Interviewer: This site, on a four helix bundle protein from Gemmatimonadota, mixes greasy and aromatic side chains with charged ones. How does a nanobody cover the first kind while satisfying the second?

The target is: MLPPVAPYERLAAWRLSYRLVLGVYDATDDFPKHELYGLTSQARRAAFSVVANIAEGSAKRGGPEFRRYLDVALGSITELEVALLLARDRRYLTVESWTALERLRNHAGAVLWRLYQAISRHGHQKP

The starting nanobody is: EVQLLESGGGLVQPGGSLRLSCAASGRTYGLSRMGWFRQAPGKGREFVATIKWITGKTYYGDSVKGRFTISRDNSKNTAYLQMNSLRAEDTAVYYCAAEDTLSRRGRDEKDFAYWGQGTQVTVSS

Here is the predicted structure of the unmutated complex.
Amino acid sequence: MLPPVAPYERLAAWRLSYRLVLGVYDATDDFPKHELYGLTSQARRAAFSVVANIAEGSAKRGGPEFRRYLDVALGSITELEVALLLARDRRYLTVESWTALERLRNHAGAVLWRLYQAISRHGHQKP
Amino acid sequence: EVQLLESGGGLVQPGGSLRLSCAASGRTYGLSRMGWFRQAPGKGREFVATIKWITGKTYYGDSVKGRFTISRDNSKNTAYLQMNSLRAEDTAVYYCAAEDTLSRRGRDEKDFAYWGQGTQVTVSS
């Protein structure tokens, strides 16, 4: 009856990253219009890159390929950190909003790192 | 397929306080906002308050500003409505609502996809 969930929806890293991208979109809606193609775009792109790379990597054959995509996702987590820090310092985000997003970003990053390690530990092989 | 479960309603004297809770379950990772609407007998649903789920930004109806406070605990997927300085006109069925799509202001009934069963709040002398 219910449609099947996509395989990546079972990954905690993906679910947390999806909440993160929604939060970034919500927060950046209030940024000044002159940032639309600047910081707004950069933050949204970094957040989307996390969730997209987890999903795309999970569809690849073999652990080495999955890890490569997870590596890109991990880099995007850090890129987002810089964007959110700048947004706070430019006062585009309140301290409360920045704190909520940073907590979620840290959590998503930690779970993503553990996923990366788990794939490495199992020595996944291509068919 | 988010389920919302309200609690905390009841009978209270004018000037009193109540705290409503709304626990969300199911595919909650897609939620963008949660909020409260109310419906008094013979009237349409009235916007009370909403909160952006991740950032915690809040919005209030004019009739409740300064008296009601909405908050949330993301770890428990629960929203709260603290109602202070209650008046007879606050008597209504209170409905929790949730939205899982892109933001609008979230003040219109049509913007919310999921609804709780309602909990009665009665303020009488």

Designer: We can judge each mutant against the best design so far, numbering residues sequentially rather than by an antibody scheme. All structures and outcomes here are computed predictions, untested by experiment.

Interviewer: Do the binder mutations K52M, W53L and K110E help or hurt?

Designer: They help, in the prediction, and are carried forward. In CDR2, Met52 rests against target Asp26, whose backbone Lys52 hydrogen-bonded. Binder positions 53 and 110 have no steady contact before or after. Binder Thr55 gains a hydrogen bond to Asp26, and binder Leu102 meets target Leu22. No single mutation can take the credit.

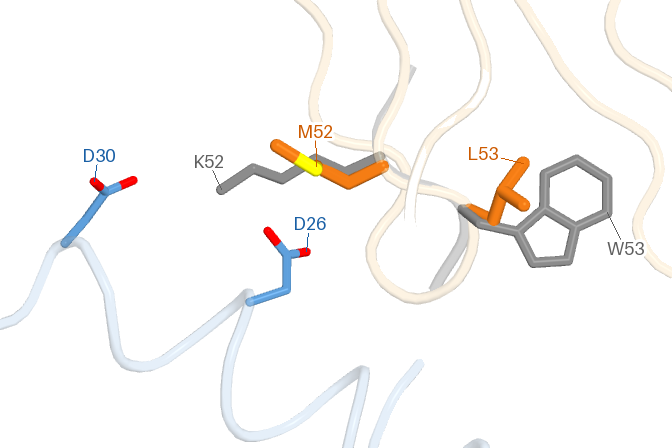
K52M and W53L near target Asp26 and Asp30, with old side chains gray, new ones orange and target residues blue. Each close-up shows one of several predicted models, with close polar atoms joined by dashes; the discussion ignores those that don't recur across predictions.

Interviewer: If Y29F, G30I and T101G were the only differences, would binding remain the same?

Designer: No, it is predicted to increase, so these stay. In CDR1, Phe29 gives up tyrosine's hydrogen bond to target Glu9 but still nestles against Glu9, Trp14, Arg15, Tyr18 and Arg19. Ile30 packs against target Tyr18, which glycine only grazed, plausibly burying more nonpolar surface. Binder position 101 makes no steady contact.

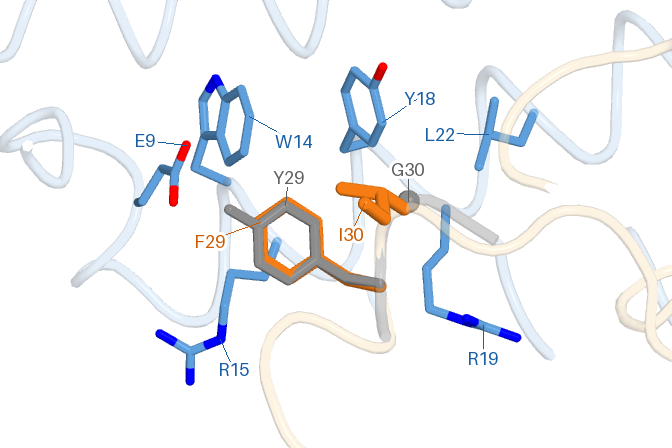
Y29F and G30I beside target Glu9, Trp14 and Tyr18.

Interviewer: Is binding lower or higher after F29T, M52D and L102F?

Designer: Predicted to be far lower, with no reliable binding arrangement. Binder Thr29 lacks the ring, Asp52 could repel target Asp26, and Phe102 adds bulk by target Tyr25. Any of these might contribute.

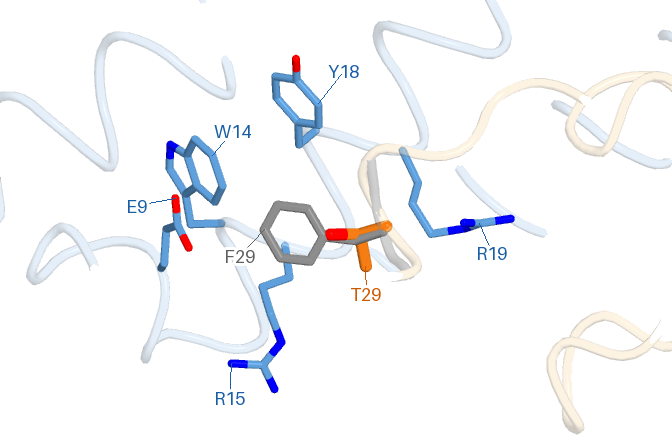
F29T laid onto the earlier pose, by target Trp14, Arg15 and Tyr18.

Interviewer: Do M52R, L53I and I54V favour binding or disfavour it?

Designer: Neither, the prediction suggests, so they are not kept. Binder Arg52 forms salt bridges with target Asp26 and Asp30, Val54 keeps isoleucine's partners, and Ile53 stays marginal. Binder Thr55 loses its hold on Asp26, however, so gains and losses may cancel.

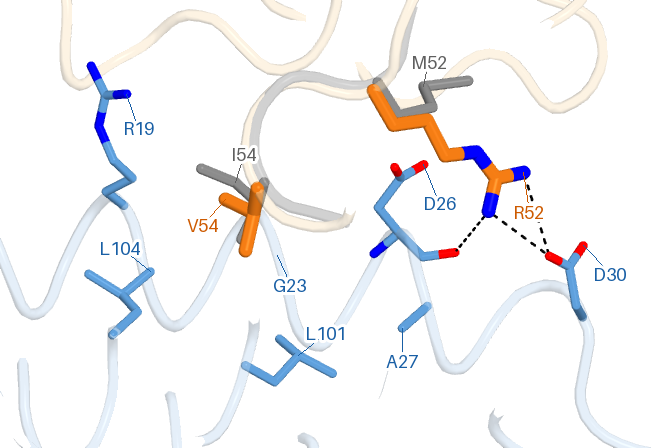
I54V and M52R with target Gly23, Asp26, Asp30 and Leu104.

Interviewer: Describe the binding consequence of F29I.

Designer: Decline, and a steep predicted one. The binder no longer settles convincingly on the target. Isoleucine is also hydrophobic, so the patch around target Trp14 and Tyr18 seems to need the reach and flat face of a ring.

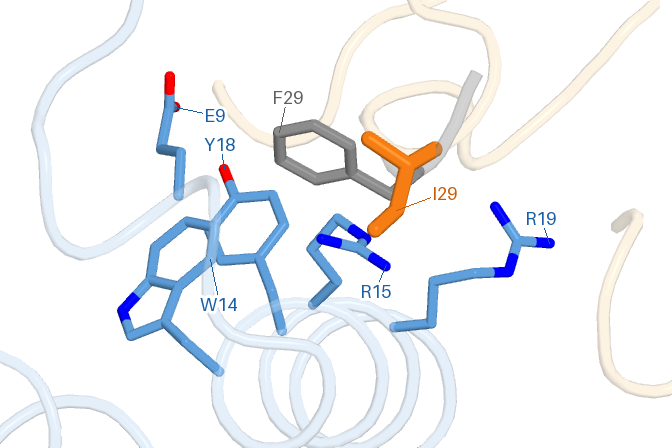
F29I beside target Trp14, Arg15 and Tyr18.

Interviewer: Does binding survive L102E intact?

Designer: No, predicted binding weakens greatly. Leu102 in CDR3 leans on target Tyr25, whereas glutamate finds no steady partner. A carboxylate probably suits neither that ring nor the target's nearby acids.

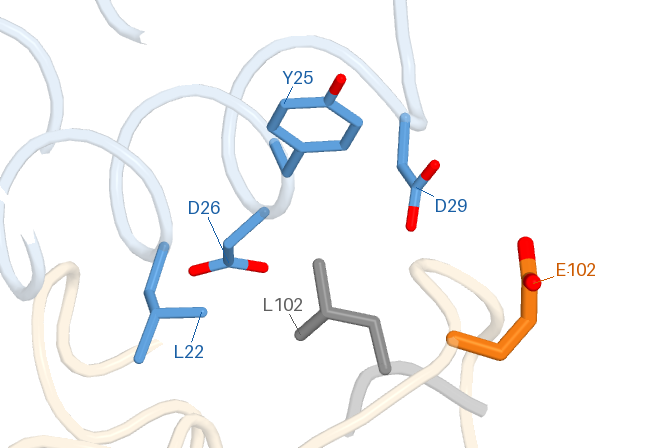
L102E near target Leu22, Tyr25, Asp26 and Asp29.

Interviewer: Does R27P help or hurt?

Designer: It hurts predicted binding. Arg27 in CDR1 forms a salt bridge with target Glu9, which proline cannot replace. Binder Phe29 also loses touch with Glu9, perhaps because the loop shifts.

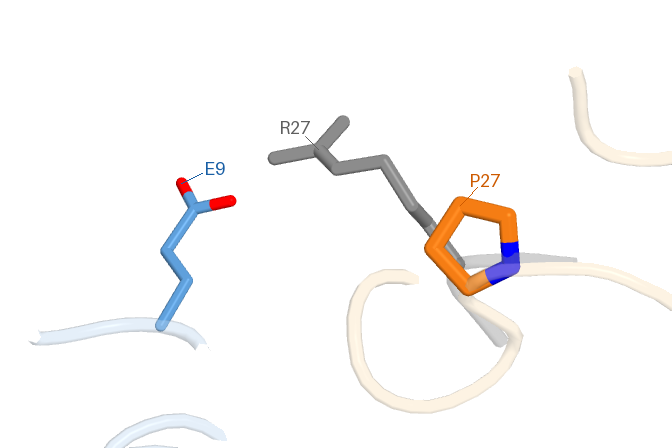
R27P near target Glu9.

Interviewer: With L102P as the only difference, would binding stay the same?

Designer: No, it is predicted to rise greatly, making this the best design so far. Binder Pro102 keeps the contact with target Tyr25 and adds Leu22. Its compact nonpolar ring may fit closely against the helix while stiffening CDR3.

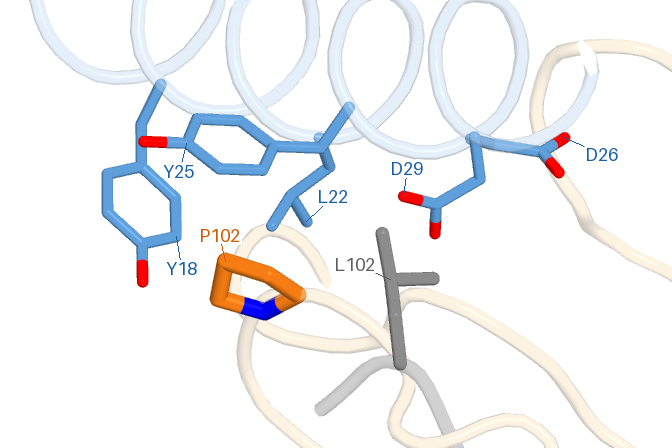
L102P beside target Leu22 and Tyr25.

Interviewer: Is binding lower or higher after R27H, F29E and I30Y?

Designer: Much lower, as modelled, and the binder's placement becomes uncertain. CDR1 loses the arginine that pairs with target Glu9, swaps a well-packed ring for an acid, and grows bulkier by target Tyr18. Losing Phe29 could suffice, given F29I.

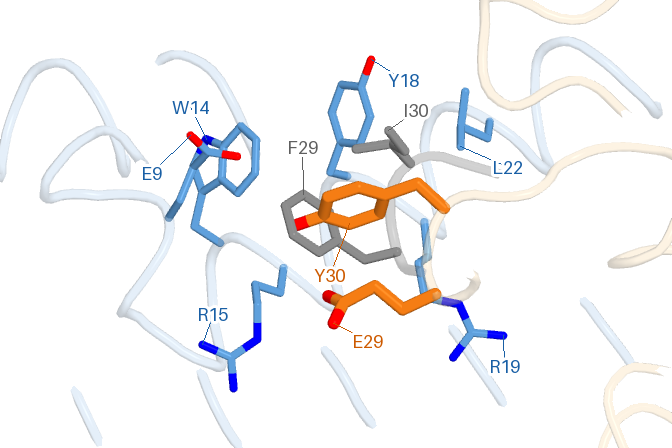
F29E and I30Y near target Glu9, Trp14 and Tyr18.

Interviewer: Do R27K, L31I and S103L favour binding or disfavour it?

Designer: They strongly disfavour it in the prediction. Binder Lys27 still pairs with target Glu9, Ile31 remains peripheral, and Leu103 now lies against target Asp26. Binder Pro102 loses target Leu22, which may matter, but these modest changes hardly explain so large a drop.

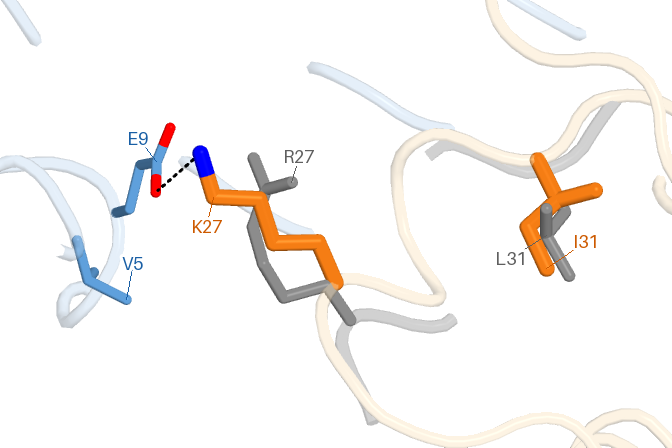
R27K and L31I with target Val5 and Glu9.

Interviewer: What follows from R27K, L31H and I54M?

Designer: Decline, predicted to be large, with no dependable complex to inspect. Binder Ile54 normally fits against target Arg19, Gly23 and Leu104. Longer methionine might fit poorly there, or polar His31 might unsettle CDR1, but the effects cannot be separated.

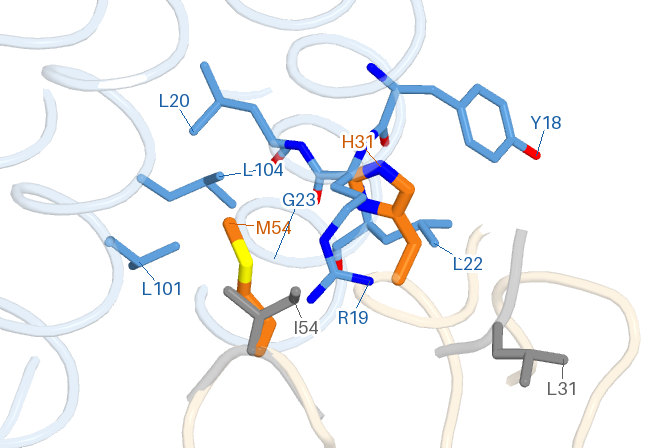
I54M and L31H laid onto the earlier pose, by target Arg19, Leu22, Gly23 and Leu104.

Interviewer: Does binding survive I54V, R105P and G106S intact?

Designer: No, it is predicted to weaken. In CDR3, Pro105 forfeits arginine's salt bridges to target Asp26 and Asp30 and its hydrogen bond to the Asp26 backbone. Binder Val54 loses target Arg19, while position 106 stays unengaged. Since I54V appeared in a neutral mutant, losing Arg105 is the likelier cause.

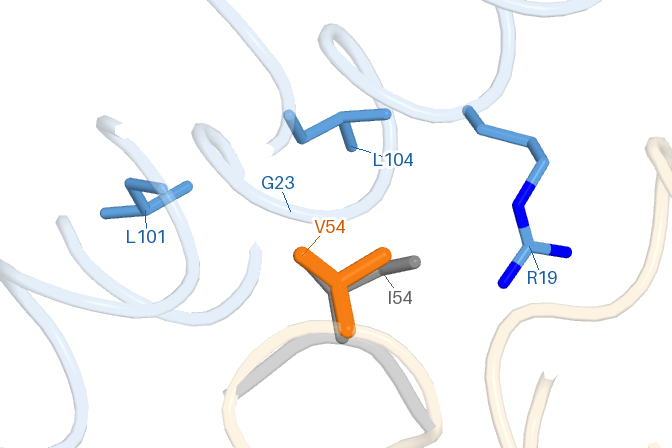
I54V beside target Arg19, Gly23 and Leu104.

Interviewer: Does S32T help or hurt?

Designer: It hurts badly, by prediction. Thr32 in CDR1 presses on target Leu22, which serine only brushed. Although other contacts appear, binder Ile30 loses target Tyr18, and target Asp26 loses its packing with binder Thr55 and salt bridge with Lys57. One extra methyl group may nudge the binder out of register.

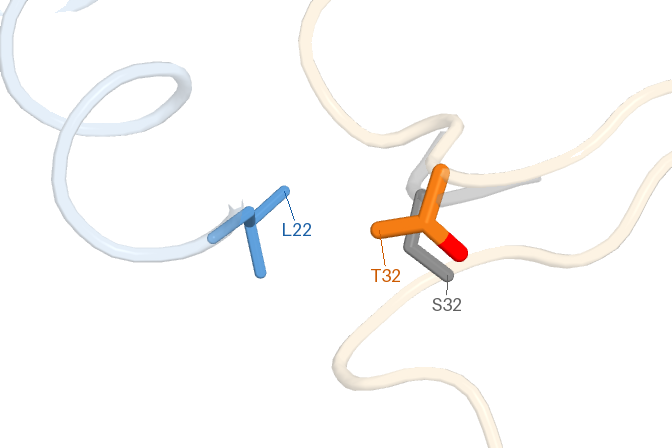
S32T next to target Leu22.

Interviewer: If only R27K, M52R and K57N changed, would binding remain the same?

Designer: No, it is expected to fall sharply. Lys57 in CDR2 bridges target Asp26 and Asp30, whereas asparagine merely skims target Ser97. Binder Thr55 and Arg105 also lose hydrogen bonds to Asp26. Binder Lys27 keeps its bridge and Arg52 gains one to Asp30, apparently without making up for the disrupted network.

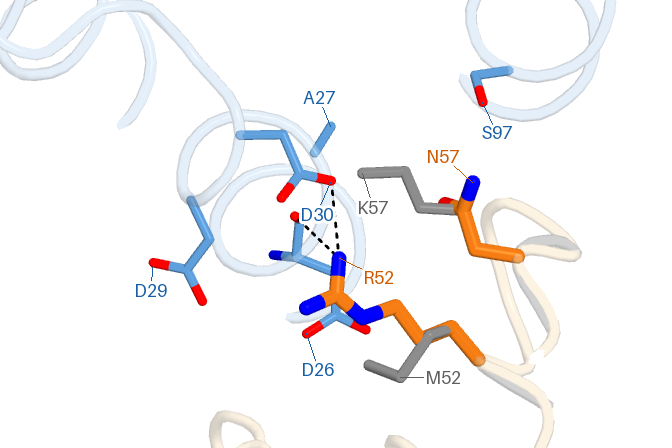
M52R and K57N near target Asp26, Asp30 and Ser97.

Interviewer: Is binding lower or higher after F29Y, M52A and E110K?

Designer: Neither; predicted binding is essentially the same, and the mutant is set aside. Binder Tyr29 hydrogen-bonds to target Glu9 but loses Tyr18. Ala52 scarcely reaches target Asp26, which also loses its salt bridge with binder Lys57, and Lys110 has no steady partner. Either ring seems acceptable at position 29.

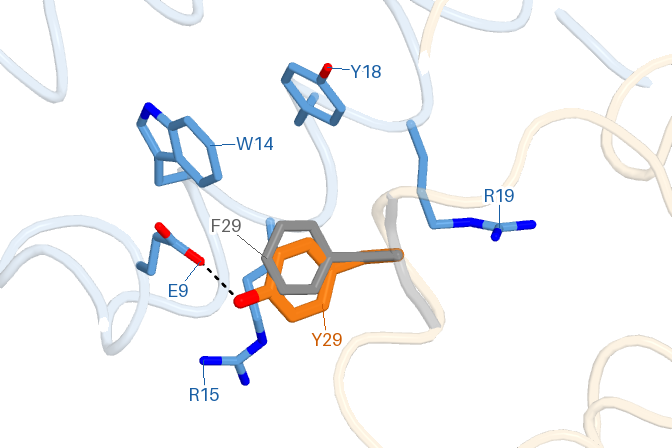
F29Y beside target Glu9, Trp14 and Tyr18.

Interviewer: Do F29R, I54D and G101H favour binding or disfavour it?

Designer: They heavily disfavour predicted binding, leaving no trustworthy arrangement. Charges replace the binder's nonpolar Phe29 and Ile54, and histidine adds bulk where Gly101 grazes target Tyr18 and Leu22. Burying charge and crowding are both plausible costs.

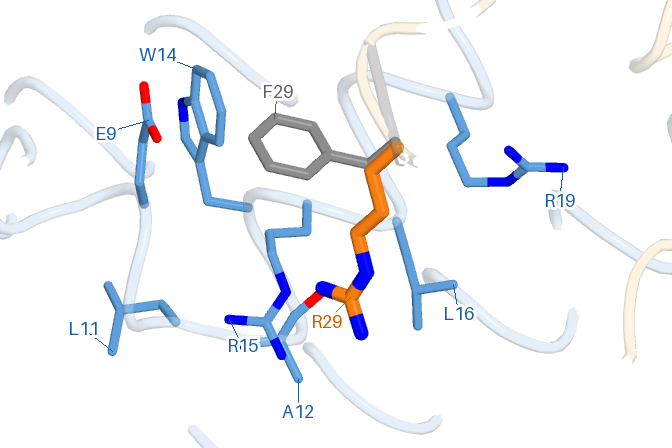
F29R laid onto the earlier pose, by target Glu9, Trp14, Arg15 and Arg19.

Interviewer: Which design comes out best overall?

Designer: The one carrying Y29F, G30I, K52M, W53L, T101G, L102P and K110E. It has a confidently modelled interface and is predicted to bind far better than the start.

Its sequence is: EVQLLESGGGLVQPGGSLRLSCAASGRTFILSRMGWFRQAPGKGREFVATIMLITGKTYYGDSVKGRFTISRDNSKNTAYLQMNSLRAEDTAVYYCAAEDGPSRRGRDEEDFAYWGQGTQVTVSS

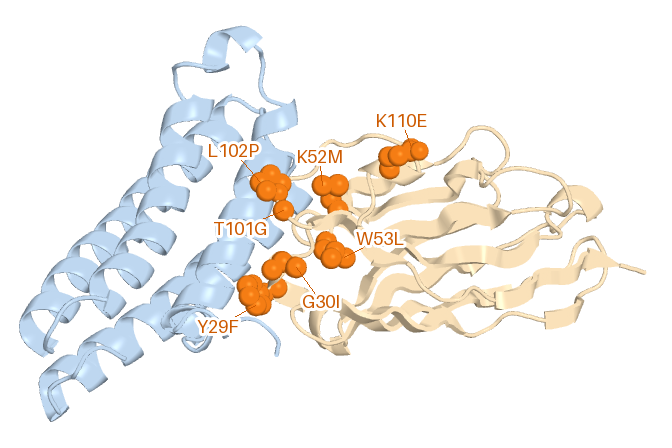
The final complex, with the target pale blue, the binder pale orange and side chains that differ from the start as orange spheres.

Interviewer: What does this target want from a binder?

Designer: The predictions favour an aromatic ring at binder position 29 against target Trp14 and its neighbours, and proline at 102 against target Leu22 and Tyr25. Binder Ile30 and Ile54 extend that packing, though neither is tested alone. Around it, they favour binder Arg27 facing target Glu9 and, on evidence from combined mutations, binder Lys57 and Arg105 facing target Asp26 and Asp30, supported by binder Thr55. Position 52 appears more tolerant. The things to avoid in the binder are losing the ring at 29, an acid at 102, proline at 27, stripping those positive charges, and even slight extra bulk at Ser32.